User: How can a binder grip a site that mixes greasy side chains with charges and exposed backbone? The target is a lipoyl(octanoyl) transferase from Streptophytina.

Target sequence: MVAGKRLEVWRMRGLVKYAESELLQRQLVERRRQGSADVLLSLQHPPTFTVGKRRTLHNLLASPAELKAIGAEVHITERGGDITYHGPGQAVLYPILGLRELRVGVRAFVERLEDVMVDVCKFHGVNARGRMDKETGVWVEGLRKIGAIGVKVSSGSITSHGLAFNINPDLVYFDHIVPCGIRDKEVTSLRKEISPVVPDAEEVTEQLIQSLAKQFGFEAVVDMEPL

Starting minibinder: MSEEEKEELKKRKEEFEKIKEELKKASTEEEFNALLEALIELFYEVFSVEDDDEEKLEVAEEVFRLIKKVAKLRERARRAAQ

Predicted complex (target, then binder):
């Protein structure tokens, strides 16, 4: 097969348990190390708090009893960044990419992930930016976080984890954490920013996928069967 | 709770007691970091949103409270070392 640079996109249906997605990511990283195509996982999680390699579980404000009452899982992960929330209405994109072949350093990789979300915000008339000093992610008017980034780079310069974009999640869940140690910043969603217009989650997710393919120079997007 | 689950919980309680004993001796940021890592791993092993066992939840609560306490001690040690 002779083809240009391809991105396999796995659009997963329903809510995907965090542990299942993490196992799948580990498998895809190994496949990529062995020479398989670049992959993008597109999914949403059930209510889940994740803690990165800095192990900031103490920034979880909800007690175990409160976590059970709201049905939220907790997972310890190897991604960069501090504690965050995932849940229904948040688009999660996990690019499993070889950085050497893309000729992209880790810092530039993160910045391009921010650019993906900024592009989608711009499409919807939302003034957002990334590249904030010391505050990774995408911020509406520099104050309200609409997208989070946490990545892991494995042996062979292969990425995993990625971005989480707030389309219309229940933002109350963010009240249970002190994200990135920043107490005076707010969290928002596309739905909140463009109210009373109601965003179509599938349309926004597709916009994120296409922007990611563009930002990294993929010529073709190949759809794979959902899991 | 099954016999296997009871034995696993007993093991986790023993780990928790050992960590509490080590905490009595700890004073440096590095020592508190090690204890936090152990406590966070223990929390992850004990806590399940889907498990309705009250004894497991009680242990998870105690571990969680200690995580918060040790994090404060670590911060005090960090400030004292500058």
């Amino acid at each position: 097969m002779v083809a240009g640079k391809r991105l396999e996109v796995w659009r997963m249906r329903g809510l995907v348990k965090y542990a299942e997605s993490e196992l799948l990511q580990r498998q895809l990283v190994e496949r990529r190390r062995q020479g398989s195509a670049d992959v993008l996982l597109s999914l949403q999680h059930p209510p889940t708090f994740t803690v990165g390699k800095r192990r900031t579980l103490h920034n979880l404000l909800a007690s175990p009893a409160e976590l059970k009452a709201i049905g939220a899982e907790v997972h310890i992960t190897e991604r960069g960044g501090d504690i965050t929330y995932h849940g229904p209405g948040q688009a999660v994109l996990y690019p499993i990419l070889g950085l050497r072949e893309l000729r992209v350093g880790v810092r530039a990789f993160v910045e391009r992930l921010e650019d993906v979300m900024v592009d989608v915000c711009k499409f919807h008339g939302v003034n957002a930016r990334g590249r904030m000093d010391k505050e990774t992610g995408v911020w509406v008017e520099g104050l309200r976080k609409i997208g989070a980034i946490g990545v892991k780079v494995s042996s062979g310069s292969i990425t995993s984890h990625g971005l989480a974009f707030n389309i219309n999640p229940d933002l109350v869940y963010f009240d249970h954490i002190v994200p990135c140690g920043i107490r005076d910043k707010e969290v928002t969603s596309l739905r909140k920013e463009i109210s009373p217009v109601v965003p179509d989650a599938e349309e926004v997710t597709e916009q994120l996928i296409q922007s990611l393919a563009k930002q990294f120079g993929f010529e073709a997007v190949v759809d794979m069967e959902p899991l | 709770m099954s016999e296997e689950e009871k034995e696993e919980l007993k093991k986790r309680k023993e780990e928790f007691e050992k960590i509490k004993e080590e905490l009595k001796k700890a004073s440096t940021e590095e020592e508190f970091n090690a204890l936090l890592e152990a406590l966070i791993e223990l929390f992850y092993e004990v806590f399940s949103v889907e498990d309705d066992d009250e004894e497991k939840l009680e242990v998870a609560e105690e571990v969680f409270r200690l995580i918060k306490k040790v994090a404060k001690l670590r911060e005090r040690a960090r400030r004292a070392a500058q």

Reply: It must cover the nonpolar surface while giving polar groups partners in place of water. All structures and binding effects here are predicted, not measured.

Initially, binder I40, F43 and Y44 in helix 2 lie against a patch including target L57, P64, V74 and I76. The following binder loop meets target K68, and helix 3 runs along target H58 to A65. Both chains have an L57 and a K68.

User: Does the substitution E41D make a better or worse predicted binder?

Reply: A better one. In helix 2, binder E41 has no steady partner, whereas D41 forms a salt bridge with target R55. The shorter side chain may position its charge better. Although binder Y44 loses contact with target V74, E41D is carried forward.

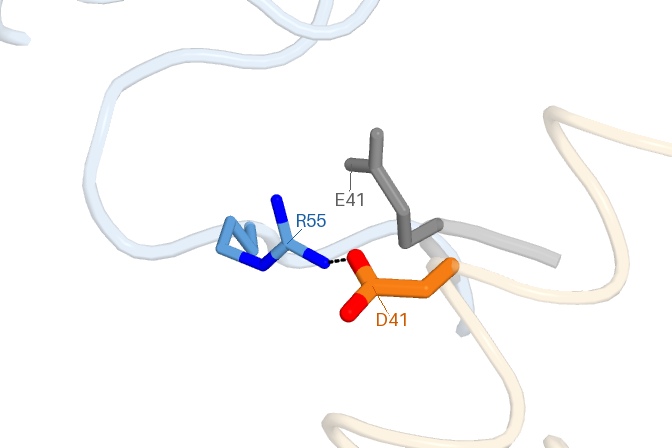
E41D beside target R55, with the old side chain gray, the new one orange and target residues blue. Here and below, any dashes link polar atoms that lie close in one sampled model; the text follows the consensus of the predictions, so the two can differ.

User: Say whether E37N+I67V hurts or helps modelled binding.

Reply: It helps, and both are kept. In helix 2, binder N37 replaces a salt bridge to target R55 with hydrogen bonds, one involving backbone. In helix 3, V67 retains target H58 and adds target L57, which binder F64 now also reaches. Neither substitution can be credited alone.

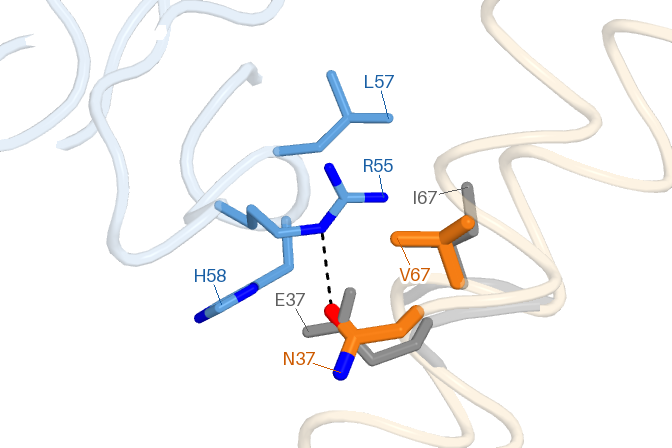
E37N+I67V with target R55, L57 and H58.

User: Does N37D lose or gain predicted affinity relative to the best design so far?

Reply: Neither. Binder D37 keeps the backbone hydrogen bond to target R55 and trades the other hydrogen bond for a salt bridge. A short polar side chain seems sufficient, charged or not. N37 stays.

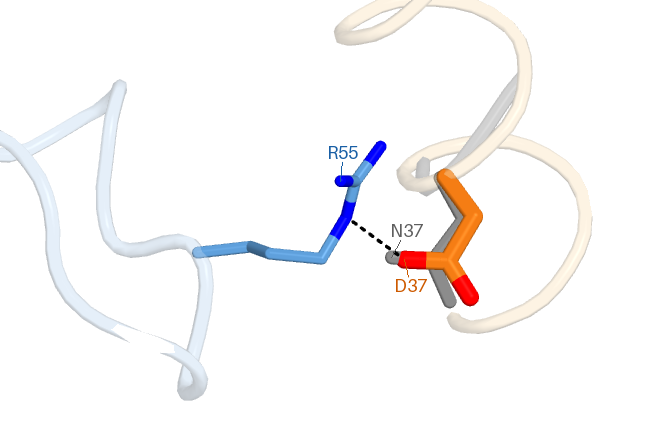
N37D beside target R55.

User: Is V49Y likely to hurt the interaction?

Reply: Yes, it is predicted to hurt. In the binder loop, tyrosine preserves valine's contacts, adds packing against target K68 and hydrogen bonds to target K17 and E73. These added contacts don't explain the decline. V49 stays.

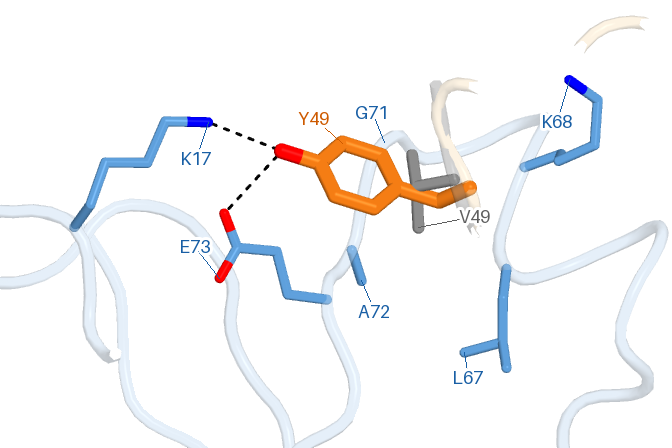
V49Y among target K17, K68, G71, A72 and E73.

User: Does I40V+E61F+V67A strengthen computed binding?

Reply: No, predicted binding is far weaker, with no reliable placement of the binder. Previously, binder I40 covers target R55, L57 and I76, V67 meets target L57 and H58, and E61 in helix 3 hydrogen bonds to target A65's backbone. Trimming two nonpolar side chains and removing that bonding group could each contribute.

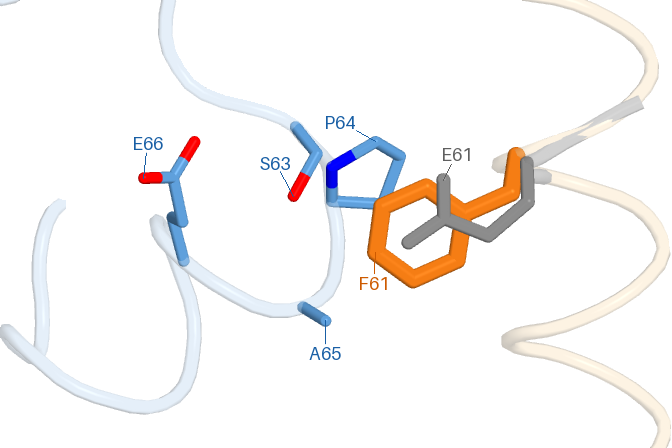
E61F laid onto the earlier design's pose, near target S63, P64, A65 and E66.

User: Is D41Y+F43L+V67E expected to make a better or worse binder?

Reply: A far worse one, whose bound arrangement is uncertain. The binder gives up the charge paired with target R55 and the ring against target L57 and P64, and puts a carboxylate where valine meets target L57. Any of these might be costly.

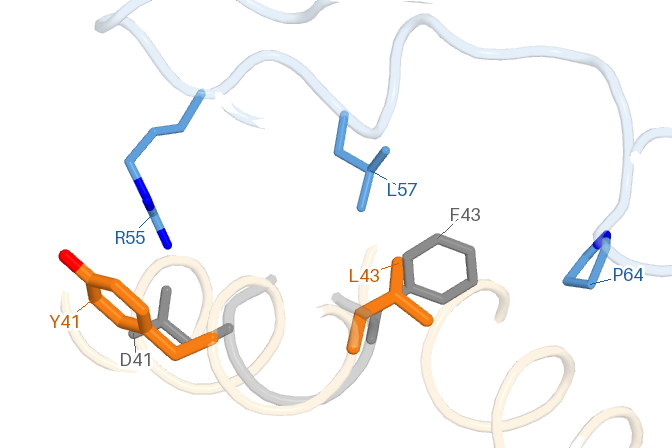
F43L and D41Y overlaid on the earlier design's pose, with target R55, L57 and P64.

User: Does N37E+K68W hurt or help?

Reply: It hurts predicted binding greatly. Binder E37 exchanges its hydrogen bonds to target R55 for packing and a salt bridge. In helix 3, binder K68 hydrogen bonds to the backbone of target H58 and L60; tryptophan keeps only the L60 bond while resting against target H58 and L61. The new packing apparently cannot replace the lost bonds.

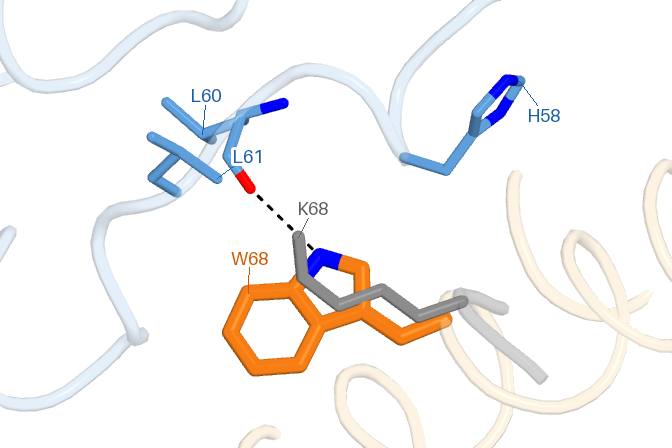
Binder K68W with target H58, L60 and L61.

User: Does Y44W lose or gain affinity?

Reply: Neither, by prediction. Binder W44 still lies against target H75 and I76 but lacks tyrosine's hydrogen bond to H75, suggesting that bond is dispensable. The substitution is not kept.

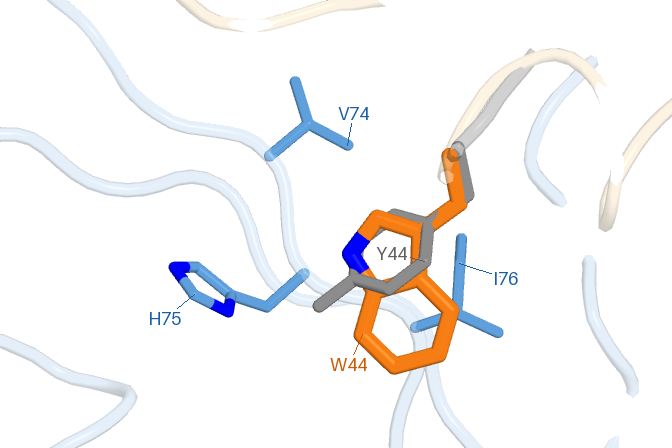
Y44W beside target V74, H75 and I76.

User: Is F43W+Y44D+S48N likely to hurt the interaction?

Reply: No, it is predicted to help. Binder W43 keeps target L57 and P64 and extends to L67 and V74, plausibly filling the nonpolar patch more completely. Binder D44 retains target I76 but loses H75, and loop residue N48 gives up serine's glancing contact with target K68. Individual shares are unresolved, and all three join the best design so far.

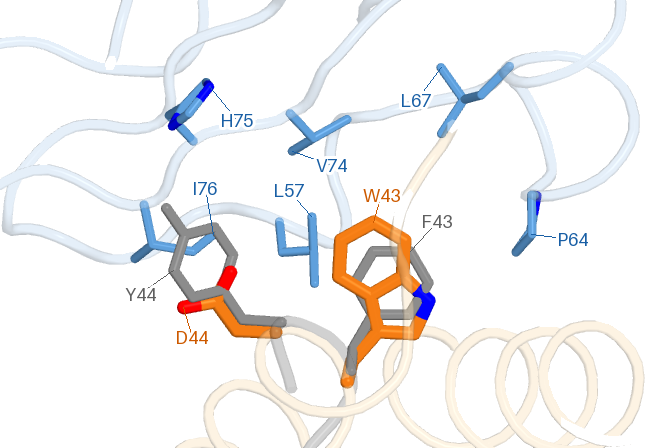
F43W and Y44D with target L57, P64, L67, V74, H75 and I76.

User: Does W43I strengthen binding?

Reply: No, modelled binding gets far weaker. Isoleucine reaches only target L57, abandoning P64, L67 and V74. This single substitution suggests that the broad indole ring matters for spanning the patch, so binder W43 stays.

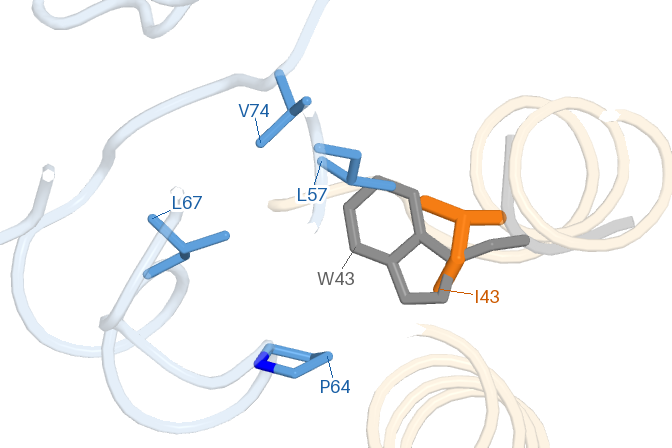
W43I against target L57, P64, L67 and V74.

User: Does D41G+E50H+R74E make a better or worse binder?

Reply: A far worse one in the prediction, with no dependable bound structure. It removes the acids that pair binder D41 with target R55 and loop residue E50 with target K17. Binder R74, in helix 3, only grazes target H58 beforehand. Lost salt bridges or a helix loosened by glycine could be responsible.

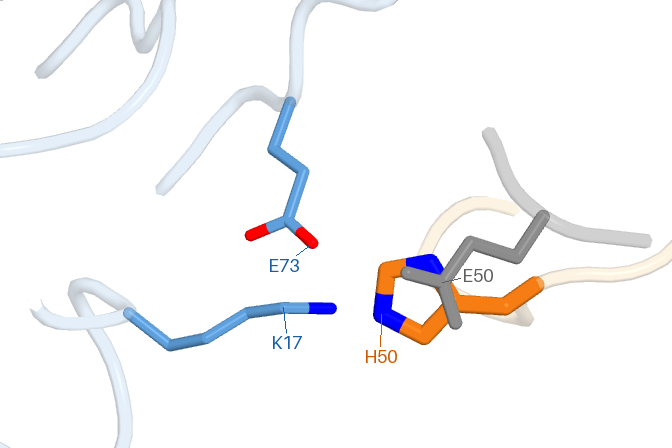
E50H near target K17 and E73.

User: Say whether F47I hurts or helps.

Reply: It hurts computed binding. Binder F47 reaches from the loop to target P64, L67 and K68, while isoleucine meets only P64. Binder V49 also loses its backbone hydrogen bond to target K68 and its packing with G71 and A72, so the ring may hold the loop in place.

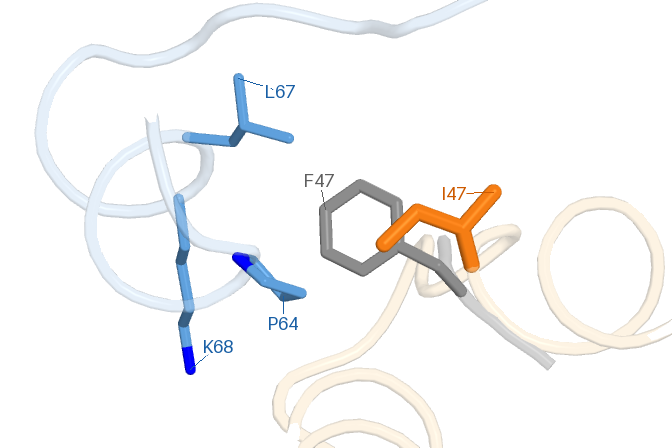
F47I with target P64, L67 and K68.

User: Does E61Q+F64I+K68S lose or gain affinity?

Reply: It loses a great deal of predicted affinity, and its new contacts cannot be trusted. All three sit in binder helix 3, where E61 bonds to target A65's backbone, F64 spreads over target L57, L60 and A62 to P64, and K68 bonds to target backbone. Isoleucine and serine probably lack the necessary reach, though no single cause is isolated.

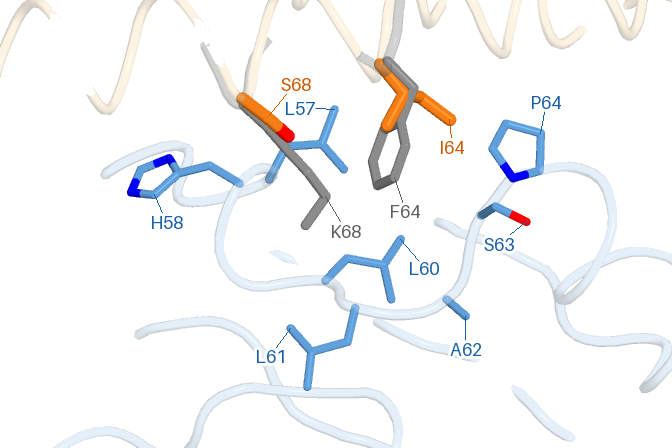
Binder F64I and K68S placed on the earlier design's pose, near target L57, H58, L60 and P64.

User: Is K68I+R74L likely to hurt the interaction?

Reply: Yes, the predicted harm is large. Binder I68 touches target H58 but cannot make lysine's hydrogen bonds, and L74 merely brushes target R54. Binder K72 gains target H58, and binder E75 and R78 gain target R54, yet binder N37, I40 and D41 each lose an interaction with target R55. The lysine may help seat the binder as a whole.

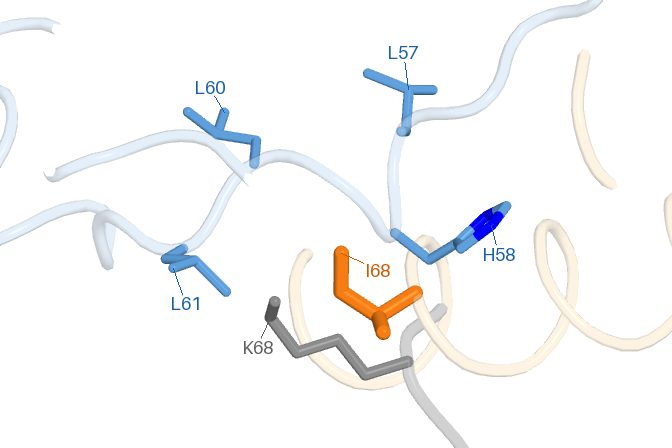
Binder K68I beside target L57, H58, L60 and L61.

User: Does D44E+F47I+D52K strengthen binding?

Reply: No, binding is expected to weaken. Binder E44 still meets target I76, but I47 again retains only target P64, and D52K removes the loop's salt bridge to target K68. Binder V49 gains target L67 but loses G71 and its bond to K68, which binder L57 also releases. F47I hurts alone, so the charge reversal's share is unclear.

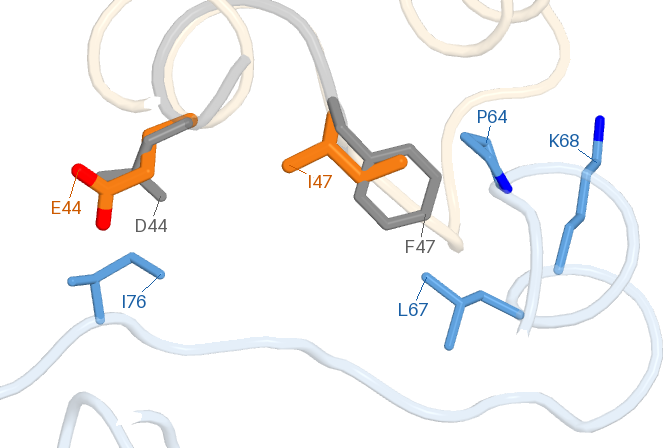
F47I and D44E with target P64, L67, K68 and I76.

User: Does L57W make a better or worse binder?

Reply: A worse one, as modelled. In binder helix 3, tryptophan contacts target P64 and K68 just as leucine does. However, target K68 loses its packing with binder F47 and its backbone hydrogen bond with V49, suggesting that the extra bulk displaces the loop.

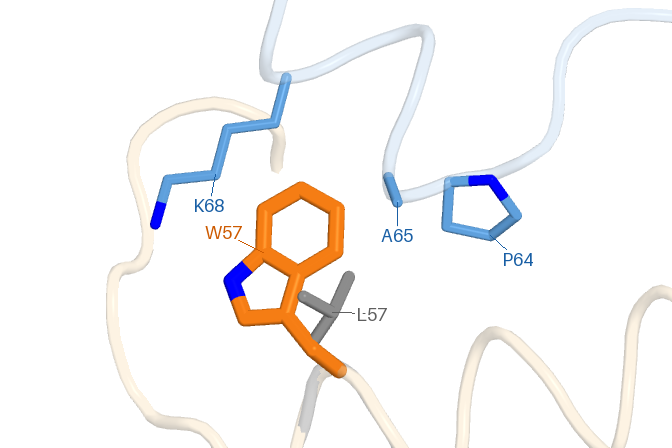
Binder L57W near target P64, A65 and K68.

User: Does W43G+D52N hurt or help?

Reply: It hurts predicted binding. Glycine loses tryptophan's packing, and binder N52 loses the salt bridge to target K68. Binder F47 moves from target L67 and K68 to L57 and V74, while binder V49 loses its backbone bond. F47 may partly fill the vacancy, which could explain a milder decline than with W43I.

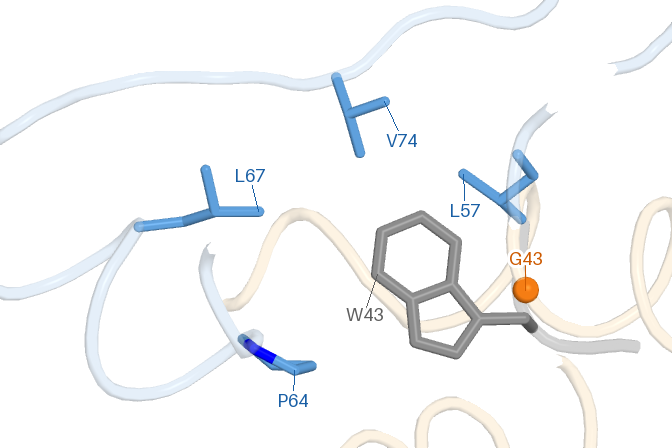
W43G with target L57, P64, L67 and V74.

User: Does D51E+F64A lose or gain affinity?

Reply: It loses predicted affinity. In the binder loop, E51 preserves the backbone hydrogen bond to target K68. Binder A64, however, only skims target P64, giving up phenylalanine's broad coverage, and binder K68 trades its bond to target H58 for packing. The missing ring is a plausible cause, though this trial doesn't isolate it.

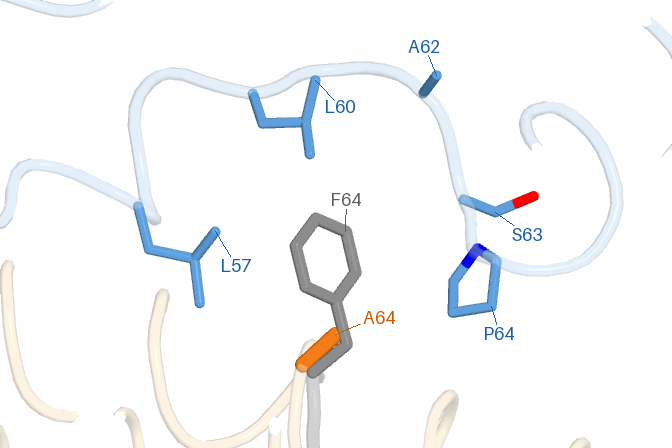
F64A against target L57, L60, A62, S63 and P64.

User: Which design is best overall, and what does this target want?

Reply: The best carries E37N+D41's original substitution E41D, together with F43W+Y44D+S48N+I67V, and is predicted to bind far better than the start, with a confidently modelled interface.

Its sequence: MSEEEKEELKKRKEEFEKIKEELKKASTEEEFNALLNALIDLWDEVFNVEDDDEEKLEVAEEVFRLVKKVAKLRERARRAAQ

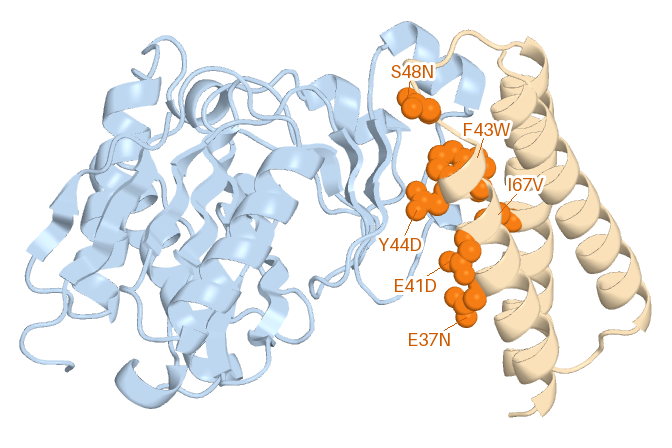
The final complex, with the target pale blue, the binder pale orange and side chains that differ from the start as orange spheres.

The predictions favor an aromatic core around target P64: binder W43 spanning target L57 to V74, F47 supporting the loop, and probably F64 covering the stretch beside target L60. Aliphatic binder I40, L57 and V67 flank these rings.

Around that core, they favor short polar side chains facing target R55, with asparagine or aspartate at binder position 37 and aspartate at 41. The best design also keeps binder K68 and E61 bonding to target backbone, E50 paired with target K17, and V49, D51 and D52 holding target K68. Binder position 44 appears tolerant.

They disfavor shrinking the core rings, adding aromatic bulk at binder positions 49 or 57, and the combinations that replace binder K68. A new contact is no assurance of stronger predicted binding, especially when it disturbs the hold on target R55 or K68.